Mutating a Minibinder Against a CO Dehydrogenase/Acetyl-CoA Synthase Epsilon Subunit

A phenylalanine on the target lay against two helices of a 67-residue minibinder, its ring touched by side chains from both. The target was subunit epsilon of the CO dehydrogenase/acetyl-CoA synthase complex from Methanospirillum.

Target sequence: MAGDDSWIRAEMGGTSHASVIGKPEVIVALLNRVKRPIFIIGHEIAATSPDCESLTGFISTVSRVRHIPVLGTSPAVKGLISHGISIEAIMGGMEIADRLRDPEWKGFDNLGQYDLVLFAAIPYSFCWTILSGLRNSAPHLNTINLNRKYQPHATWSFGNIAVDPWKKQLQAAAVLLENGEKHV

Starting binder: MTKRQLRWYDEYAENFKKIMKEKGYEPASEEDLKKEFFATMFDMDPSMTEEQAEELWKRFKKDIKNQ

A model of the two together, with the target as the first chain:
Amino acid sequence: MAGDDSWIRAEMGGTSHASVIGKPEVIVALLNRVKRPIFIIGHEIAATSPDCESLTGFISTVSRVRHIPVLGTSPAVKGLISHGISIEAIMGGMEIADRLRDPEWKGFDNLGQYDLVLFAAIPYSFCWTILSGLRNSAPHLNTINLNRKYQPHATWSFGNIAVDPWKKQLQAAAVLLENGEKHV
Amino acid sequence: MTKRQLRWYDEYAENFKKIMKEKGYEPASEEDLKKEFFATMFDMDPSMTEEQAEELWKRFKKDIKNQ
């Protein structure tokens, strides 16, 4: 295997640098373009913090208005339910990452592999590990890091943005997604 | 512990060390670090038992010291 199993400490060569989300229209454009998006949410969604509230508001609105399935890790379940977010599936990060890499996986609904993942509320080092693996072995997949701390292996990520501008971008994107696509 | 679980743990632990080094991170207490570690392991694999997570915790403490 390339390195020990799925990784090499030198990170497989080439620099992985996410494109930085600079305005809410970026998120909107990405979601309008894809066919099979999914949210993948970790245990930090249960925290009571400005970061958690911004994420839960975005996930709740967007999953409902755009019919995007939400996967929660087992420890995330109570936090998601407490915010009224419907959960399509409960699965660990190791398993979902491996399924996203599998070209034969047909998704939770048997309609095909996902083409965009929106990650939130997974601990930084573990999310880094997932994204690094996906960048190397899931070329079909684009990823968005919704957390405000930069993840270089995502396709798109915020760039260590402060809480208030981050909240504003998520809120604006949710509003645009909720209002968009009614007539055009 | 399965080979798959250990592979994922090893990669996570190496990335944790890298990030700690870059940010100069020091945990507020061992107890806080342990709580975060267990939550992370259960995010990673819900089939992991508390005994397995405790075993990995002992290894993790050793791994982060060897920077």

Around that ring, Phe126, the binder's first helix reached target Met94, Trp128 and Thr129, while its second met target His43 and Gly93. Each step mutated the parent, meaning the best design so far. All structures and effects described here came from computation, not from experiment.

1. Binder Phe42, which only grazed target Pro75 from the second helix, was changed to Leu. Predicted affinity rose, and the mutation was carried forward. Leu42 rested against Pro75, suggesting that a smaller, branched side chain fitted the proline ring more comfortably.

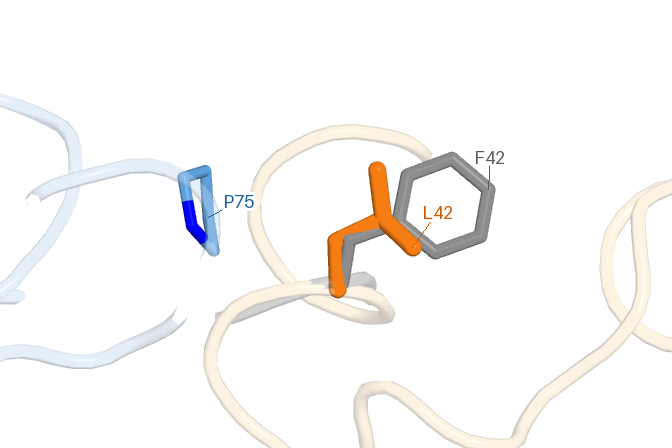
Phe42 to Leu beside target Pro75, with the old side chain in gray, the new one in orange and target residues in blue. Dashes in these pictures mark polar contacts in a single prediction; only those that persist from model to model count as bonds in the text.

2. Binder Glu11, on the first helix against target Thr129, was changed to Ile. The mutation was predicted to be harmful and was dropped. Ile11 still touched Thr129, although binder Thr40 lost contact with target Pro123. The local contacts offered no clear explanation.

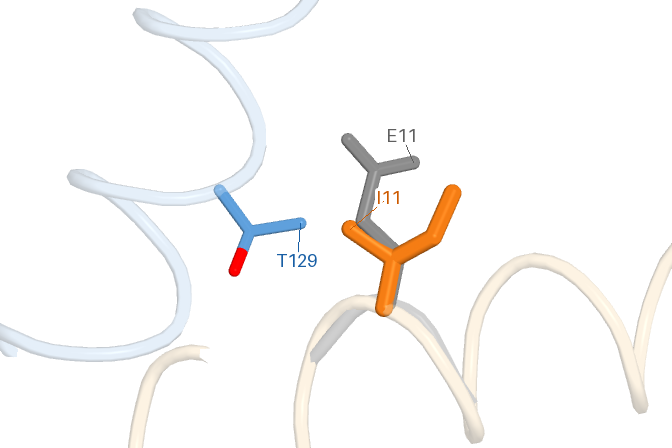
Glu11 to Ile beside target Thr129.

3. Binder Trp8 to Tyr was combined with Glu11 to Ile. Trp8, on the first helix, lay among target Met94, Ala97, Phe126, Thr129 and Ile130, and Glu11 touched Thr129. The pair was predicted to destabilize the complex greatly and was discarded. Tyr8 retained only Met94, adding a hydrogen bond to its backbone, while Ile11 scarcely reached Thr129. Since Ile11 alone had cost less, the smaller ring probably added to the damage by covering less of this largely nonpolar patch.

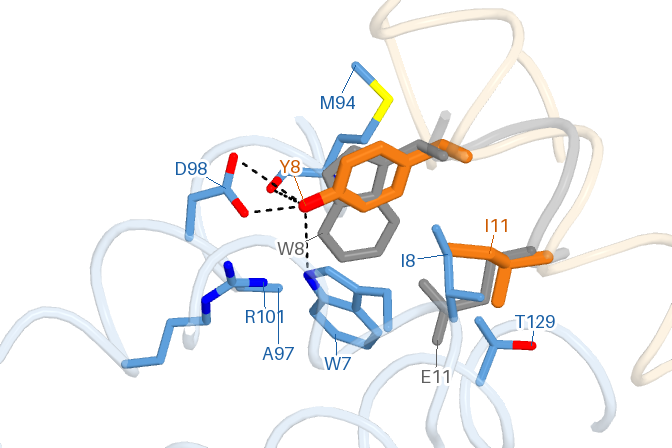
Trp8 to Tyr and Glu11 to Ile, with target Met94, Ala97, Asp98, Arg101 and Thr129.

4. Binder Met44 was changed to Ala. At the end of the second helix, it had touched target Phe126 and made main-chain hydrogen bonds with target Gly93 and Met94. Predicted affinity hardly moved, and the parent stayed. Ala44 preserved these contacts amid some shifts elsewhere, so the backbone seemed to matter more here than side-chain length.

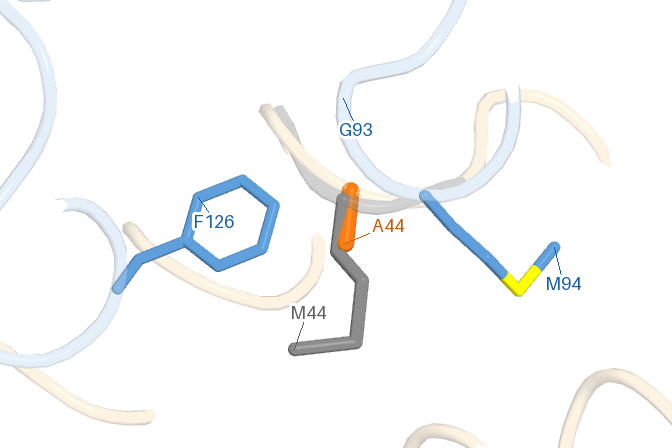
Met44 to Ala, with target Gly93, Met94 and Phe126.

5. Binder Trp8 to Tyr was paired with Lys18 to Arg. Trp8 occupied the patch between target Met94 and Ile130, whereas Lys18, farther along the first helix, had no lasting target contact. Predicted affinity fell sharply, and neither mutation was kept. Tyr8 touched Met94 and hydrogen-bonded to target Asp98 but lost the rest of the patch. Arg18 formed a salt bridge with the target's Glu11. This step alone could not separate their effects.

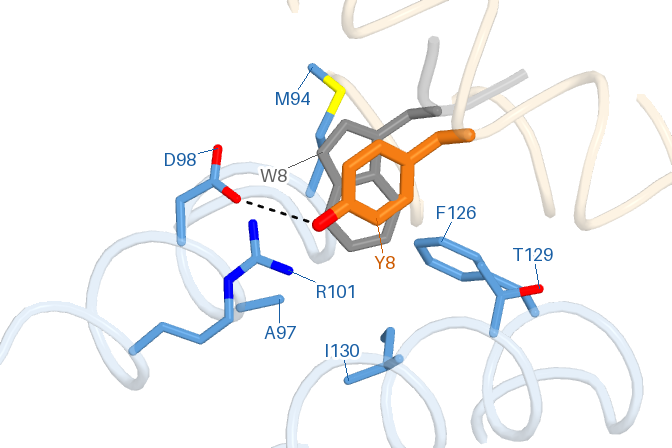
Trp8 to Tyr, with target Met94, Ala97, Asp98, Phe126 and Ile130.

6. Binder Lys18, which lacked a steady partner on the target, was changed to Arg by itself. This was predicted to be harmless but no improvement, so the parent remained. Arg18 merely brushed target Trp128. The comparison pointed to Tyr8 as the likely source of the loss in step 5.

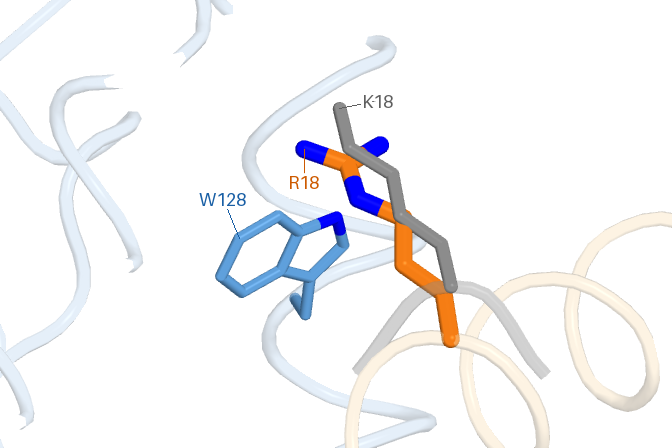
Lys18 to Arg beside target Trp128.

7. Binder Asp43, in the second helix, was changed to Pro. The aspartate had nestled against target Gly42, His43, Thr73 and Phe126, hydrogen-bonding to His43, Thr73 and, through its backbone, Gly93. The mutation was predicted to be very harmful and was rejected. Pro43 touched target His43 and Pro75 and kept the Gly93 bond, but the other hydrogen bonds vanished. Losing the carboxylate was the probable cause, and proline, which has no amide hydrogen, may also have strained the helix.

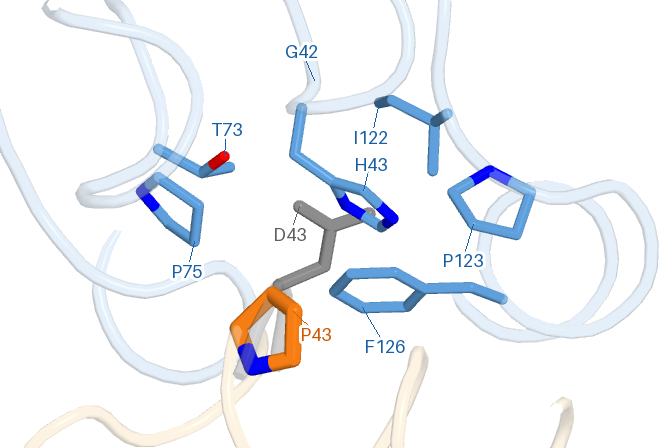
Asp43 to Pro, with target Gly42, His43, Thr73, Pro75 and Phe126.

8. Binder Asn15, which leaned on target Trp128 from the first helix and hydrogen-bonded to Thr129, was changed to Leu. Predicted affinity fell steeply, and the parent was retained. Leu15 touched target Ser125 and Trp128, while binder Phe16 lost contact with Ser125. Leucine resembles asparagine in size but lacks its polar amide, so the position appeared to reward hydrogen bonding.

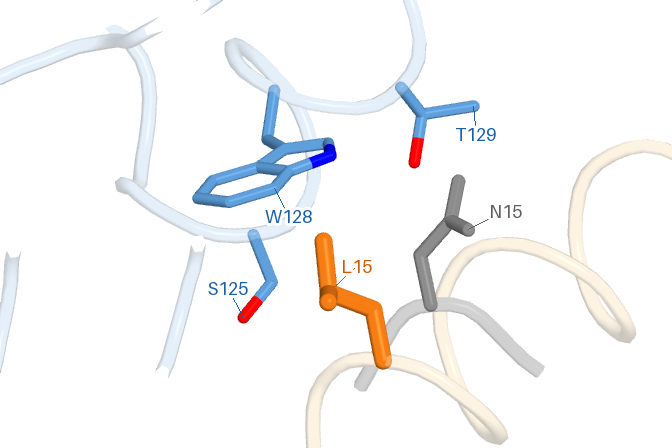
Asn15 to Leu, with target Ser125, Trp128 and Thr129.

9. Binder Ile19 to Leu and Lys23 to Asp were made together near the end of the first helix. Ile19 had contacted target Tyr124, Ser125 and Trp128, and Lys23 had lain against target Trp7. The pair was predicted to stabilize the complex and joined Leu42 in the new parent. Leu19 kept the same neighbors, and Asp23 hydrogen-bonded to Trp128, whose indole NH is a natural partner for a carboxylate. Elsewhere, binder Arg7 and Trp8 gained polar contacts with target Asp98, while Trp8 left Thr129 and binder Asn15 lost its bond to that residue. The helix may have settled differently, but neither mutation could be credited alone.

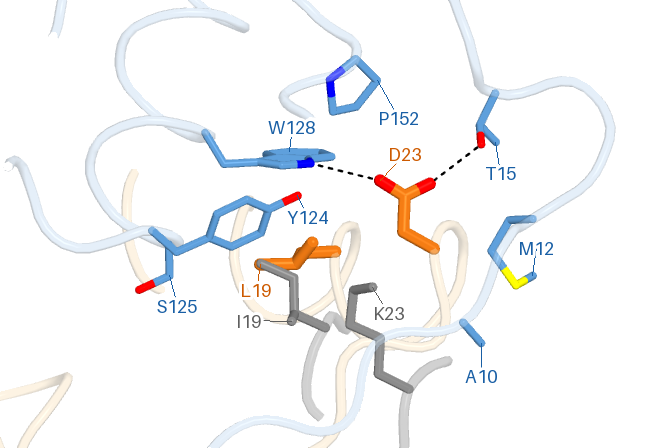
Ile19 to Leu and Lys23 to Asp, with target Thr15, Tyr124, Ser125, Trp128 and Pro152.

10. Binder Asn15 to Leu was repeated in the new parent, where the asparagine touched target Trp128 and Thr129 and hydrogen-bonded to Ser132. It was predicted to destabilize the complex and was not kept. Leu15 maintained the packing without the hydrogen bond. Although its partner had changed, the amide seemed useful in both parents.

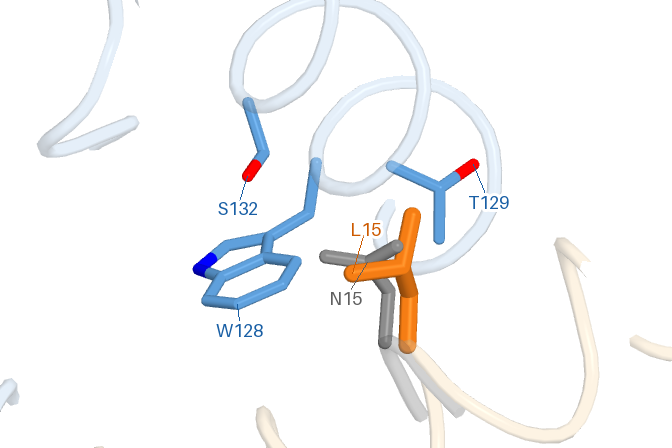
Asn15 to Leu, with target Trp128, Thr129 and Ser132.

11. Binder Trp8 to Tyr was tried alone. Trp8 now contacted target Met94, Ala97, Asp98, Arg101, Phe126 and Ile130, with a hydrogen bond to Asp98. Predicted affinity was essentially unchanged, and the parent stood. Tyr8 touched only Met94, so the contacts did not explain this tolerance. Possibly the mutations of step 9 had made the interface less dependent on the larger ring.

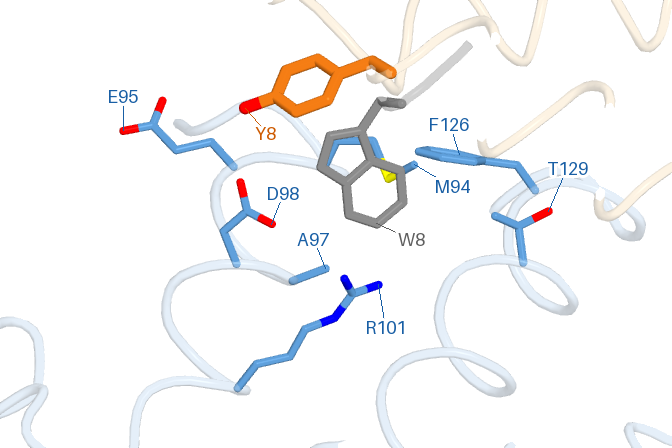
Trp8 to Tyr, with target Met94, Ala97, Asp98, Arg101 and Phe126.

12. Binder Lys18, now resting on target Trp128, was changed to Arg. The mutation was predicted to be neutral and was left out. Arg18 stayed against Trp128 and added a hydrogen bond to target Ser132, which perhaps did little more than replace a bond to water.

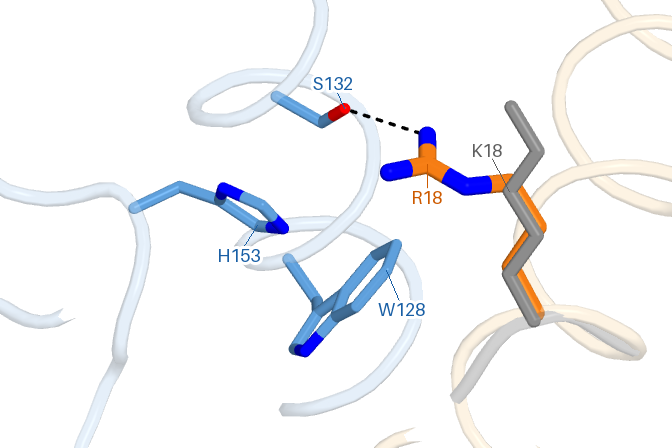
Lys18 to Arg, with target Trp128, Ser132 and His153.

13. Binder Glu11, now salt-bridged to target Arg101 as well as touching Thr129, was changed to Ile. Unlike in step 2, this was predicted to be harmless, though it was not adopted. Ile11 exchanged those partners for target Met94, and the nonpolar contact may have offset the lost charge pair.

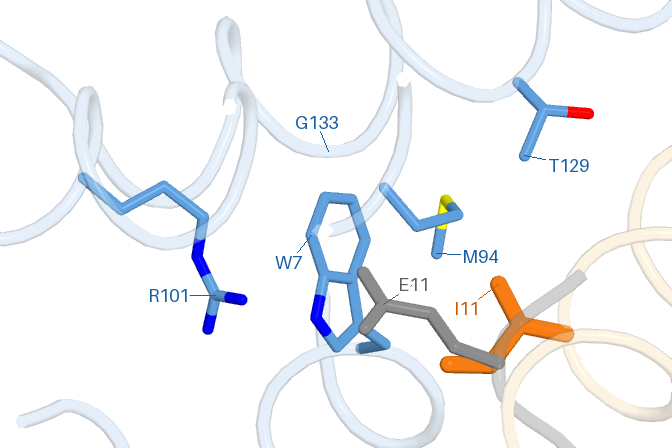
Glu11 to Ile, with target Met94, Arg101 and Thr129.

14. Binder Ala28, a loop residue with no persistent target contact, was changed to Thr. Predicted affinity held level, and the parent was kept. Thr28 found no regular partner either, which probably explained the indifference.

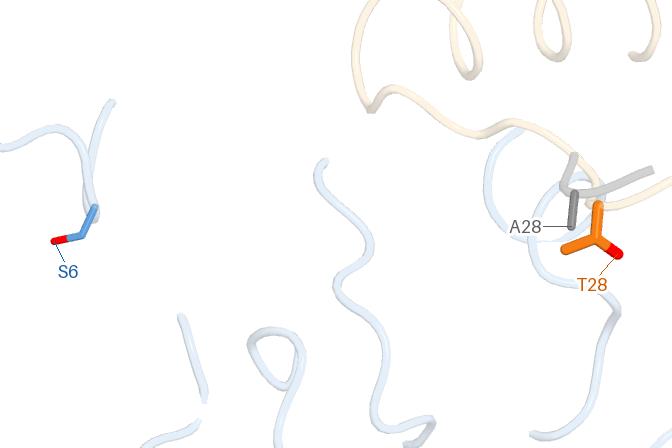
Ala28 to Thr, with target Ser6.

15. Binder Asp32, on the second helix without a stable target contact, was changed to Asn. This was predicted neither to stabilize nor to destabilize the complex, and it was set aside. Asn32 only skimmed target Ser6, suggesting that the charge mattered little at this margin.

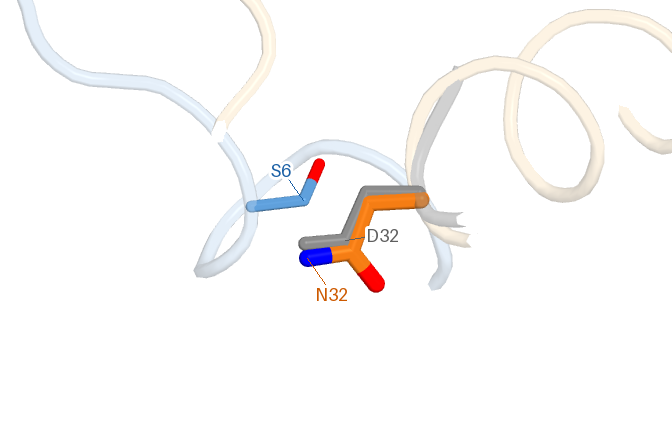
Asp32 to Asn, with target Ser6.

The best design was the parent formed in step 9, carrying Phe42 to Leu, Ile19 to Leu and Lys23 to Asp. Its predicted affinity was far above that of the starting binder, and its interface was modelled with confidence.

Final binder: MTKRQLRWYDEYAENFKKLMKEDGYEPASEEDLKKEFFATMLDMDPSMTEEQAEELWKRFKKDIKNQ

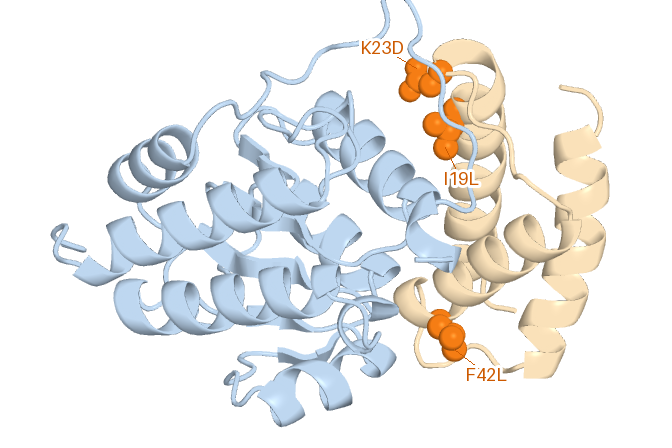
The final complex, with the target in pale blue, the binder in pale orange and the side chains of Leu42, Leu19 and Asp23 as orange spheres.

On the binder's second helix, the predictions favored Asp43 as a hydrogen-bonding anchor beside target His43 and Thr73, and leucine over phenylalanine at position 42. Position 44 accepted methionine or alanine, either one offering its backbone to target Gly93 and Met94.

On the first helix, they favored a broad aromatic ring at position 8, spanning target Met94 and Phe126, and a polar amide at position 15, near target Thr129 and Ser132. Leu19 and Asp23 were favored as a pair, supplying nonpolar packing and a hydrogen bond at target Trp128. The substitutions tried at binder positions 18, 28 and 32 offered no predicted gain. The choices to avoid were proline at 43 and leucine at 15, while tyrosine at 8 and isoleucine at 11 were risky, being tolerated only once Leu19 and Asp23 were present.